# Editing a minibinder against RimP

An exposed strand edge, the helical surface beside it and nearby loops make up the patch that this 72-residue minibinder covers on ribosome maturation factor RimP from Salana multivorans. All structures and outcomes here are computed, with each effect judged by comparing modelled interfaces, and none is measured.

Target: MPPASPETQIRSAVAALVAEHGLALEDVRLRRRGRETAVEITLDLADGPGSLDLDRLGDVSREISKLMDVIDVVDGAYTLEIGTPGAARELTTPRHFRRAEGRLVAFVLTADATPDAPAGGAPERLVARVVGADEEAVTVRSDGADTDTRRIPFDAIDRAVVEVELR

Starting binder: KKKVIVYAEVEIPEGIVEFLLEWDEDDDDYELDVNVLRNGKTRRFTFDFKKGELDRISFEKLADKVEEELLQ

Backbone model:
Amino acid sequence: MPPASPETQIRSAVAALVAEHGLALEDVRLRRRGRETAVEITLDLADGPGSLDLDRLGDVSREISKLMDVIDVVDGAYTLEIGTPGAARELTTPRHFRRAEGRLVAFVLTADATPDAPAGGAPERLVARVVGADEEAVTVRSDGADTDTRRIPFDAIDRAVVEVELR
Amino acid sequence: KKKVIVYAEVEIPEGIVEFLLEWDEDDDDYELDVNVLRNGKTRRFTFDFKKGELDRISFEKLADKVEEELLQ
Repeated sequence: MPPASPETQIRSAVAALVAEHGLALEDVRLRRRGRETAVEITLDLADGPGSLDLDRLGDVSREISKLMDVIDVVDGAYTLEIGTPGAARELTTPRHFRRAEGRLVAFVLTADATPDAPAGGAPERLVARVVGADEEAVTVRSDGADTDTRRIPFDAIDRAVVEVELR
Repeated sequence: KKKVIVYAEVEIPEGIVEFLLEWDEDDDDYELDVNVLRNGKTRRFTFDFKKGELDRISFEKLADKVEEELLQ
């Protein structure tokens, strides 16, 4: 039986560790950047919107670093990057959108999101506040006094990025 | 040889505070960068810590202090 890939070994070990700290493992990726390797570990809160407990993140990150030394599955020098999806601010999963409730998000929607749109038109772009999300769609509201909401299926979203709200 | 980068994001009423903590396995010091993104502007603060000092630091209290300085 061939050994599991480094990503799989890291994912298995790290998932157990972060759960002990009340965090969830979102993703593990190994990327080559010229002569060096980056191990990217993305952690997330288990439930909805809220601030991340930074002391907990620091503690678990030190434990992950020790774990990486023990399992020793990456050849050569590498950078271990541990962070949250919020730092990247791109939303791609239902969990990301649920955590984004109340935040302003810039969307790029596929042409399929508006089936009556002219063929070959530019993708629709909109900025709207997340009201909530389920497993199939995000519900948003236009910023301002407008109370109308719009349900956007996730498969209609080409890109969604959290906007910094200006005063 | 391993360099460790840890980053996180905390919402404040007027924007976002990003924390980037880094060290490498041969380095005795941690470098903490705090980027405050508010009103389309970014301010950066840099702090240095020795190994062992991080356990005594509350990132939530640090975020509060950075927010207070923005109001000045």

Edits are always in the binder. Each mutant is built on and compared with the current lead, initially the starting design.

## Mutant 1

The backbone of binder K3, in the first strand, hydrogen-bonds to target Y78 and L80. If we introduce K to M at position 3, should we expect improvement?

Prediction: No meaningful change, so the edit is dropped. M3 adds packing on target T79 and keeps the backbone bonds, which probably matter more here.

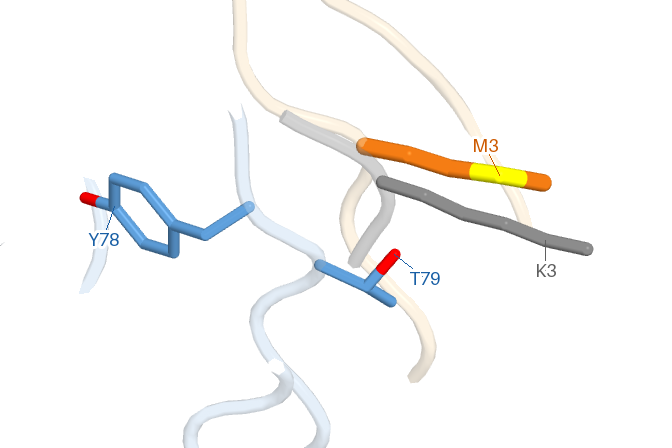
K to M at position 3 beside target Y78 and T79, with the old side chain gray, the new one orange and target residues blue. Throughout, dashed lines are the polar contacts of just the one model drawn; the discussion ignores those that don't recur across predictions.

## Mutant 2

The edits are K to V at position 2, V to K at 4, E to R at 9 and F to W at 59. Binder K2 forms a salt bridge with target D69 and hydrogen-bonds to S65. Binder V4, E9 and F59 meet target L80, R103 and L54, respectively. Which way does affinity move?

Prediction: Sharply downward, and the lead stays. The model cannot place this mutant reliably. Lost salt bridges or a charge against target L80 could be responsible.

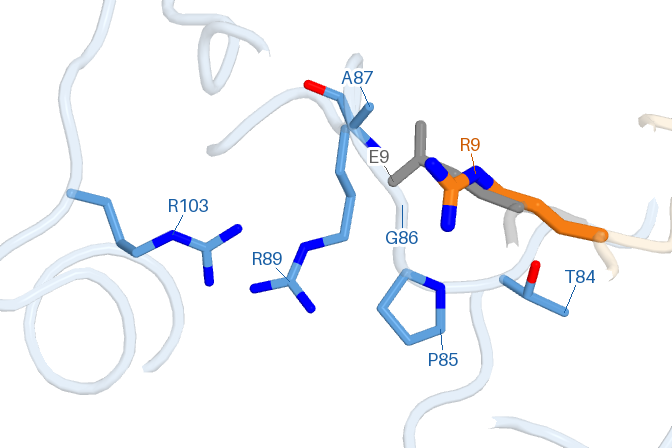
E to R at position 9, with target G86, A87 and R103.

## Mutant 3

Binder E11, in the first strand, grazes target R103. Say we make E to D at position 11: gain, loss or no real change?

Prediction: No real change, and the lead stands. The shorter D11 finds no lasting partner. The binder shifts and its E9 loses the salt bridge to target R103, apparently at little cost.

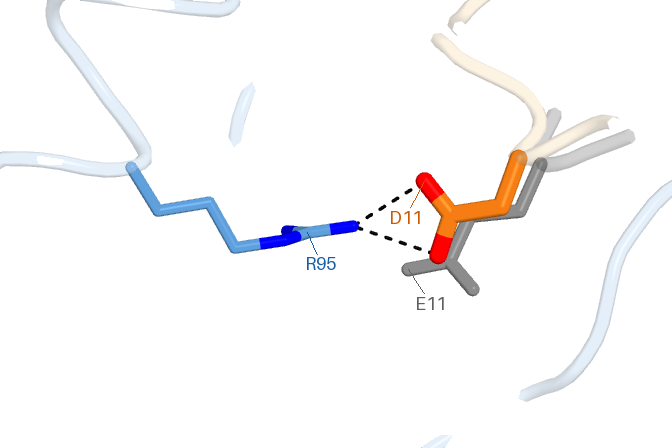
E to D at position 11 near target R95, with the old binder laid onto the new pose.

## Mutant 4

Binder K1, at the chain's tip, pairs its backbone with target Y78. Does K to Q at position 1 impair binding?

Prediction: No, binding is left intact, though the edit is not kept. Q1 makes the same bond, which needs no particular side chain. The pose shifts, again breaking binder E9's salt bridge.

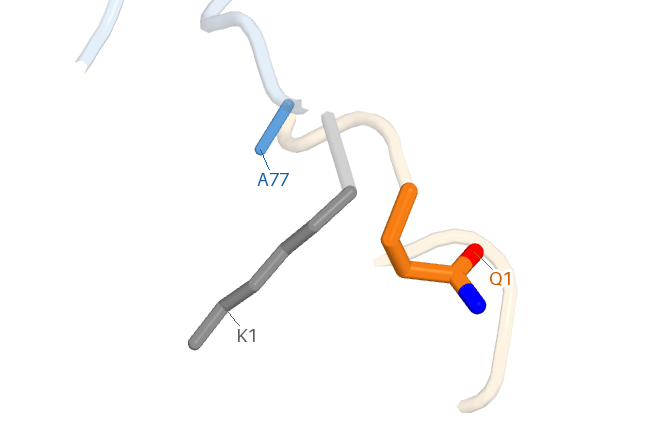
K to Q at position 1, with target A77.

## Mutant 5

Binder E11 brushes target R103, while L37 in the third strand has no stable contact. Is binding enhanced by E to V at position 11 with L to I at 37?

Prediction: No, it is essentially unaltered, and neither edit stays. V11 only skims target S51 and R103, and I37 gains no partner. Another shift costs binder E9 its salt bridge.

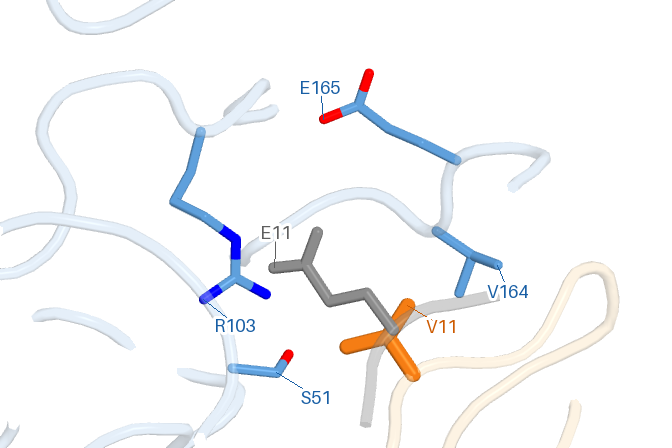
E to V at position 11, with target S51, R103 and V164.

## Mutant 6

Binder loop residue E25 lies near target D69, another negative charge. Should we expect improvement from E to D at position 25?

Prediction: Yes, and this becomes the current lead. D25 remains near target D69, but the pose shifts: binder K2 packs on target S65, and binder E31 forms a salt bridge with target R167. The shorter acid may permit this better seating.

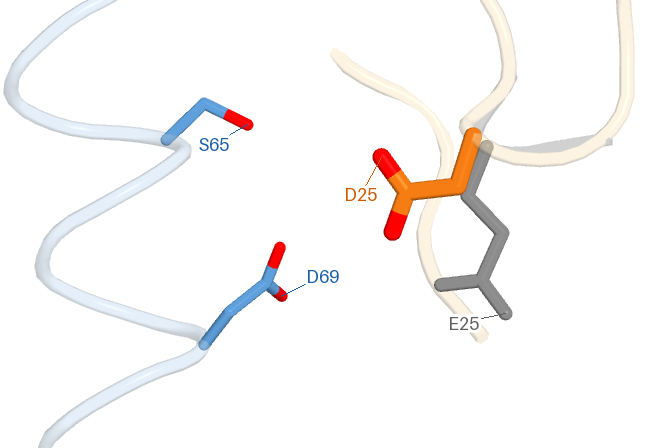
E to D at position 25 near target S65 and D69, with the old binder laid onto the new pose.

## Mutant 7

Binder E11 now grazes target R99, and binder D25 neighbors target D69. Where does affinity go with E to D at position 11 and D to R at 25?

Prediction: Downward, so both are dropped. D11 gains a salt bridge to target R99, but R25 finds no partner and binder E31 loses target R167. Since D11 was neutral earlier, R25 is the likelier cause, despite removing a repulsion.

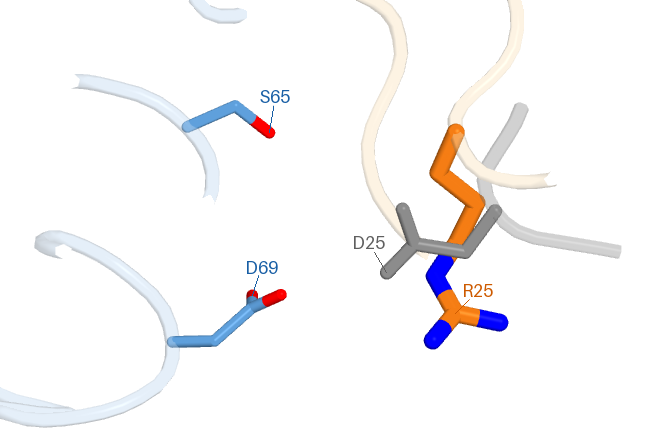
D to R at position 25, with target S65 and D69.

## Mutant 8

Take I to V at position 12, E to L at 14, F to E at 19 and E to D at 31. Binder I12 and E14 lack steady contacts. Binder F19, in the second strand, rests on target L54, and binder E31 pairs with target R167. Gain, loss or neither?

Prediction: Loss, leaving the lead in place. No dependable pose emerges. An acid facing hydrophobic target L54 is one plausible cause.

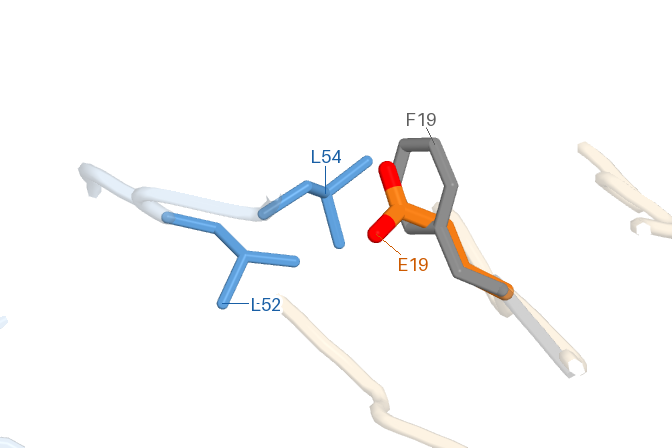
F to E at position 19 near target L52 and L54, with the mutant laid onto the earlier design's pose.

## Mutant 9

Binder I5 lies against target T79, E81 and L166, and binder F59, in the second helix, against target L54. Binder K41 and E67 have no regular partners. Is binding impaired by I to K at position 5, K to E at 41, F to L at 59 and E to I at 67?

Prediction: No, it improves, and all four carry forward. K5 keeps the strand pairing and may complement acidic target E81, while L59 still covers target L54. Binder E60 gains a hydrogen bond to that leucine's backbone, though binder E31 loses its salt bridge. No single edit can be credited.

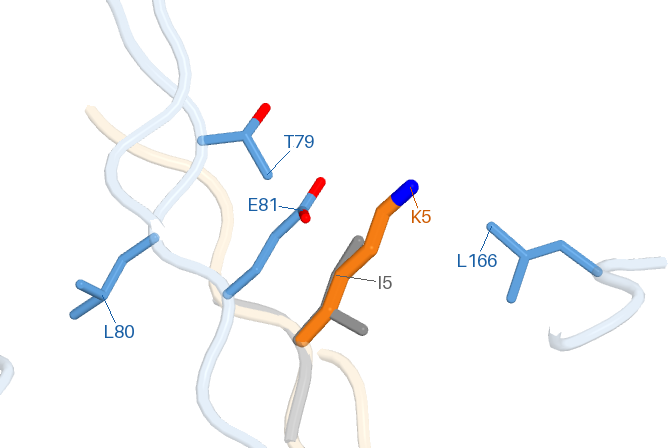
I to K at position 5, with target T79, E81 and L166.

## Mutant 10

Binder K1 pairs with target Y78. Binder Y7 pairs with target I82 and T84 and touches V164, while binder A8 hardly reaches target L54, L57 and T84. Do K to H at position 1, Y to S at 7 and A to M at 8 enhance binding?

Prediction: Yes, and the lead takes all three. The backbone bonds survive, and M8 packs against target D53, L54, L57 and T84, plausibly filling space that alanine leaves empty. The pose shifts, with binder E11 replacing E9 as the partner of target R103.

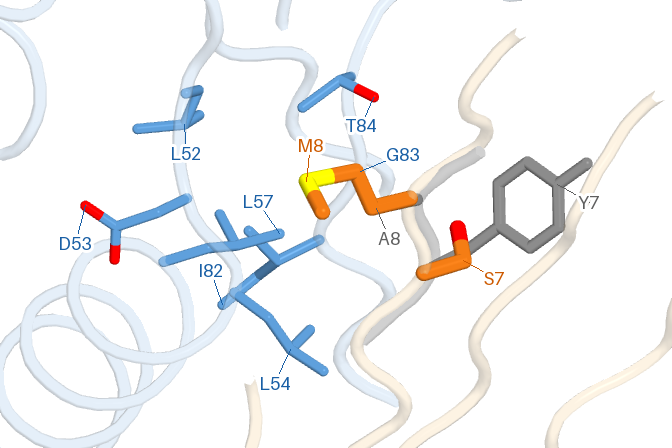
Y to S at position 7 and A to M at 8 near target L54, L57 and T84, with the old binder laid onto the new pose.

## Mutant 11

Binder F19 contacts target L54. Binder E60 hydrogen-bonds to target L54 and D55 but sits against acidic D53. Should F to L at position 19 with E to Q at 60 improve the binder?

Prediction: Yes, improvement is expected, giving a new lead. L19 retains the hydrophobic contact, and Q60 keeps the hydrogen bonds without the repulsion, a likely benefit. Binder P13 loses contact with target R167.

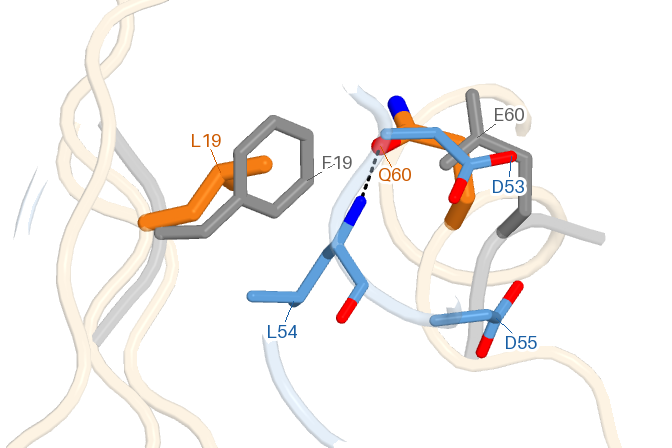
E to Q at position 60 and F to L at 19, with target D53, L54 and D55.

## Mutant 12

The edits are S to W at position 7, E to L at 14, W to D at 23 and Q to N at 60. Binder S7 pairs with the target strand, and binder E14 skims target L166 and R167. Binder W23, in the second strand, lies on target S61 and R62, and binder Q60 meets target D53 to D55. Which way does affinity move?

Prediction: Steeply downward, so none is kept. W7 and N60 add contacts, but D23 no longer engages the target helix, and binder V6 and L19 lose packing. Removing the large ring may outweigh the gains.

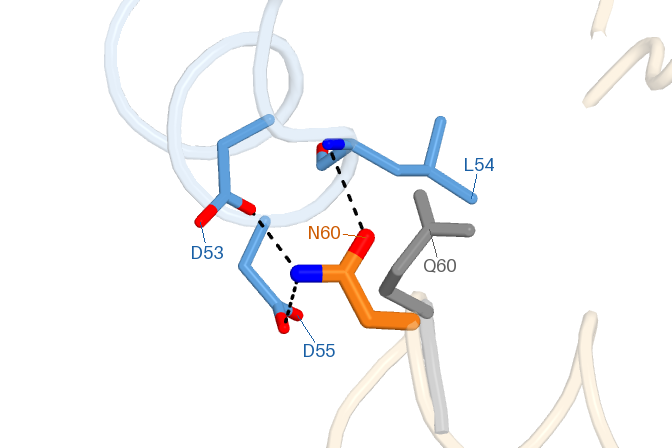
Q to N at position 60, with target D53, L54 and D55.

## Mutant 13

Binder V4 rests on target L80. Binder H1, G15 and L54 only brush the target, near Y78, L166 and R62 respectively. Say we make H to F at position 1, V to M at 4, G to Y at 15 and L to Q at 54: gain, loss or neither?

Prediction: A large loss, and the lead holds. F1 packs on target A77 and M4 reaches target S65, but binder M8 loses target L57 and binder W23 loses target S61. Crowding at position 4, or a strained fold, might explain this.

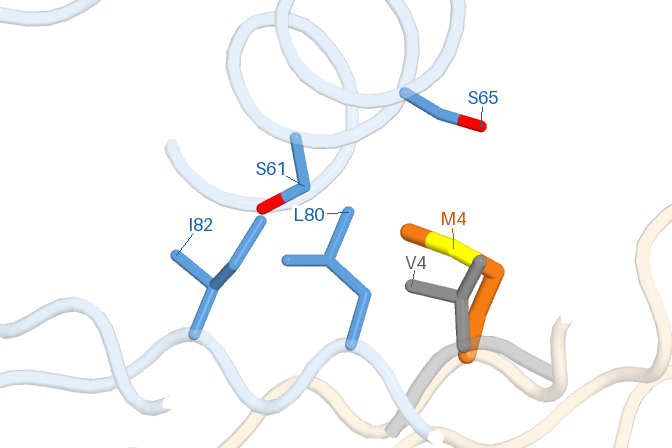
V to M at position 4, with target S61, S65 and L80.

## Mutant 14

Binder K5 packs on target T79, and binder S58 hydrogen-bonds to target D55. Binder E14 grazes target L166 and R167, and binder I16 grazes target A87 and V164. Do K to E at position 5, E to H at 14, I to M at 16 and S to I at 58 impair binding?

Prediction: Yes, and they are discarded. H14 engages target R167, but E5 puts a like charge beside target E81, and I58 has no hydroxyl to offer target D55. Either could contribute.

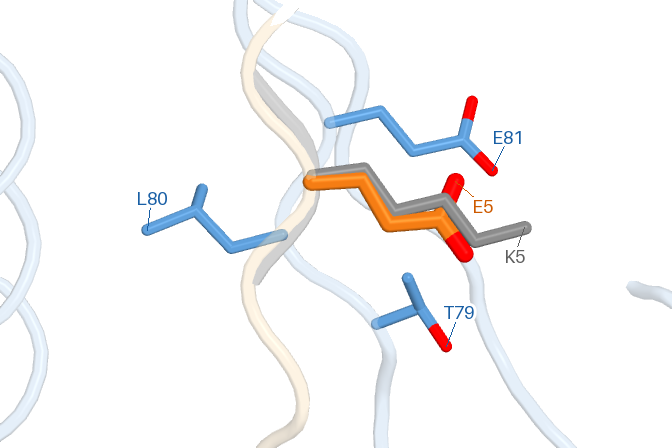
K to E at position 5, with target T79, L80 and E81.

## Mutant 15

Binder W23 covers target S61 and R62, and binder loop residue I57 just reaches target D55. Is binding enhanced by W to N at position 23 with I to T at 57?

Prediction: No, it is greatly diminished, and the lead remains. Neither new residue holds a contact, and binder V6 and Y30 also lose packing on the target helix. Together with mutant 12, this suggests the tryptophan is an anchor.

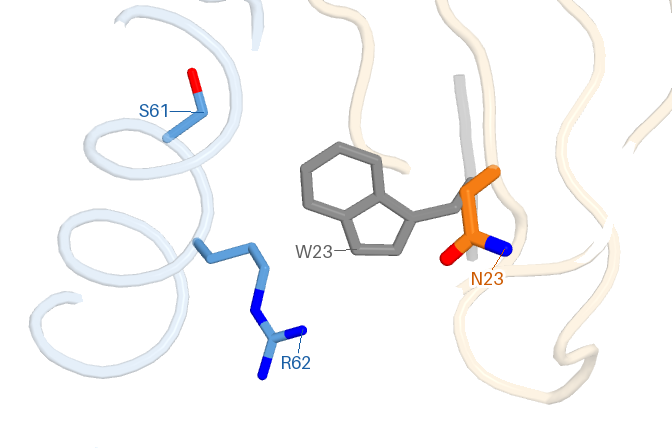
W to N at position 23, with target S61 and R62.

## Mutant 16

Binder K3 still pairs with target Y78 and L80. Should we expect improvement from K to H at position 3?

Prediction: No meaningful change, so K3 stays. H3 makes the same backbone bonds, again suggesting a tolerant position.

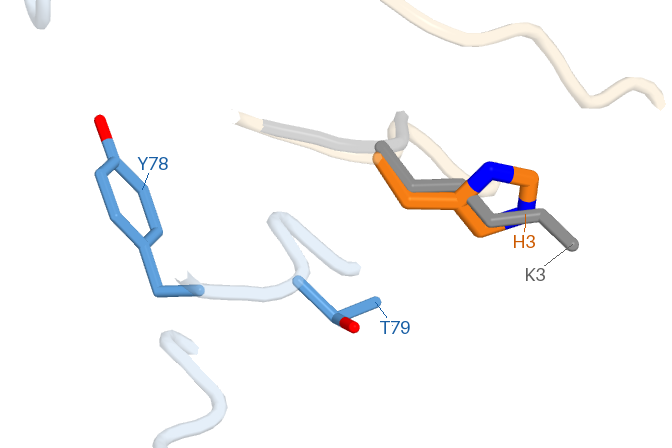
K to H at position 3, with target Y78 and T79.

## What this target wants

The best design is mutant 11, which accumulates the edits of mutants 6, 9 and 10. It is predicted to bind far better than the start, with a confidently modelled interface.

Final binder: HKKVKVSMEVEIPEGIVELLLEWDDDDDDYELDVNVLRNGETRRFTFDFKKGELDRISLQKLADKVIEELLQ

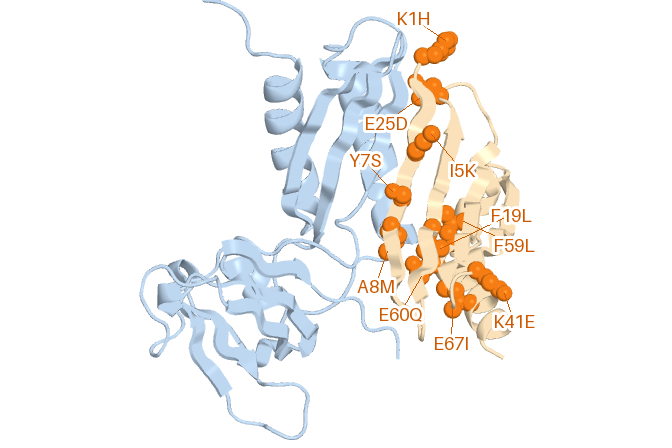
The final complex, with the target pale blue, the binder pale orange and side chains that differ from the start as orange spheres.

The predictions favor a binder strand whose positions 3, 5 and 7 pair with the target backbone from Y78 to T84. Position 3 tolerates varied side chains. Along that strand, the favored design uses K2 against target S65 and D69, compact valines at 4 and 6, and E11 opposite target R103.

Around target L54 and L57, the predictions favor hydrophobic side chains at binder positions 8, 19 and 59. Neutral polar residues at binder 58 and 60 suit target D53 and D55, and the large ring of binder W23 suits target S61 and R62. At binder position 25, aspartate is preferred despite its charge.

The changes to avoid, all inferred from combined edits, are small polar residues at binder position 23, longer side chains at 4, acids at 5 or 19, and arginine at 25.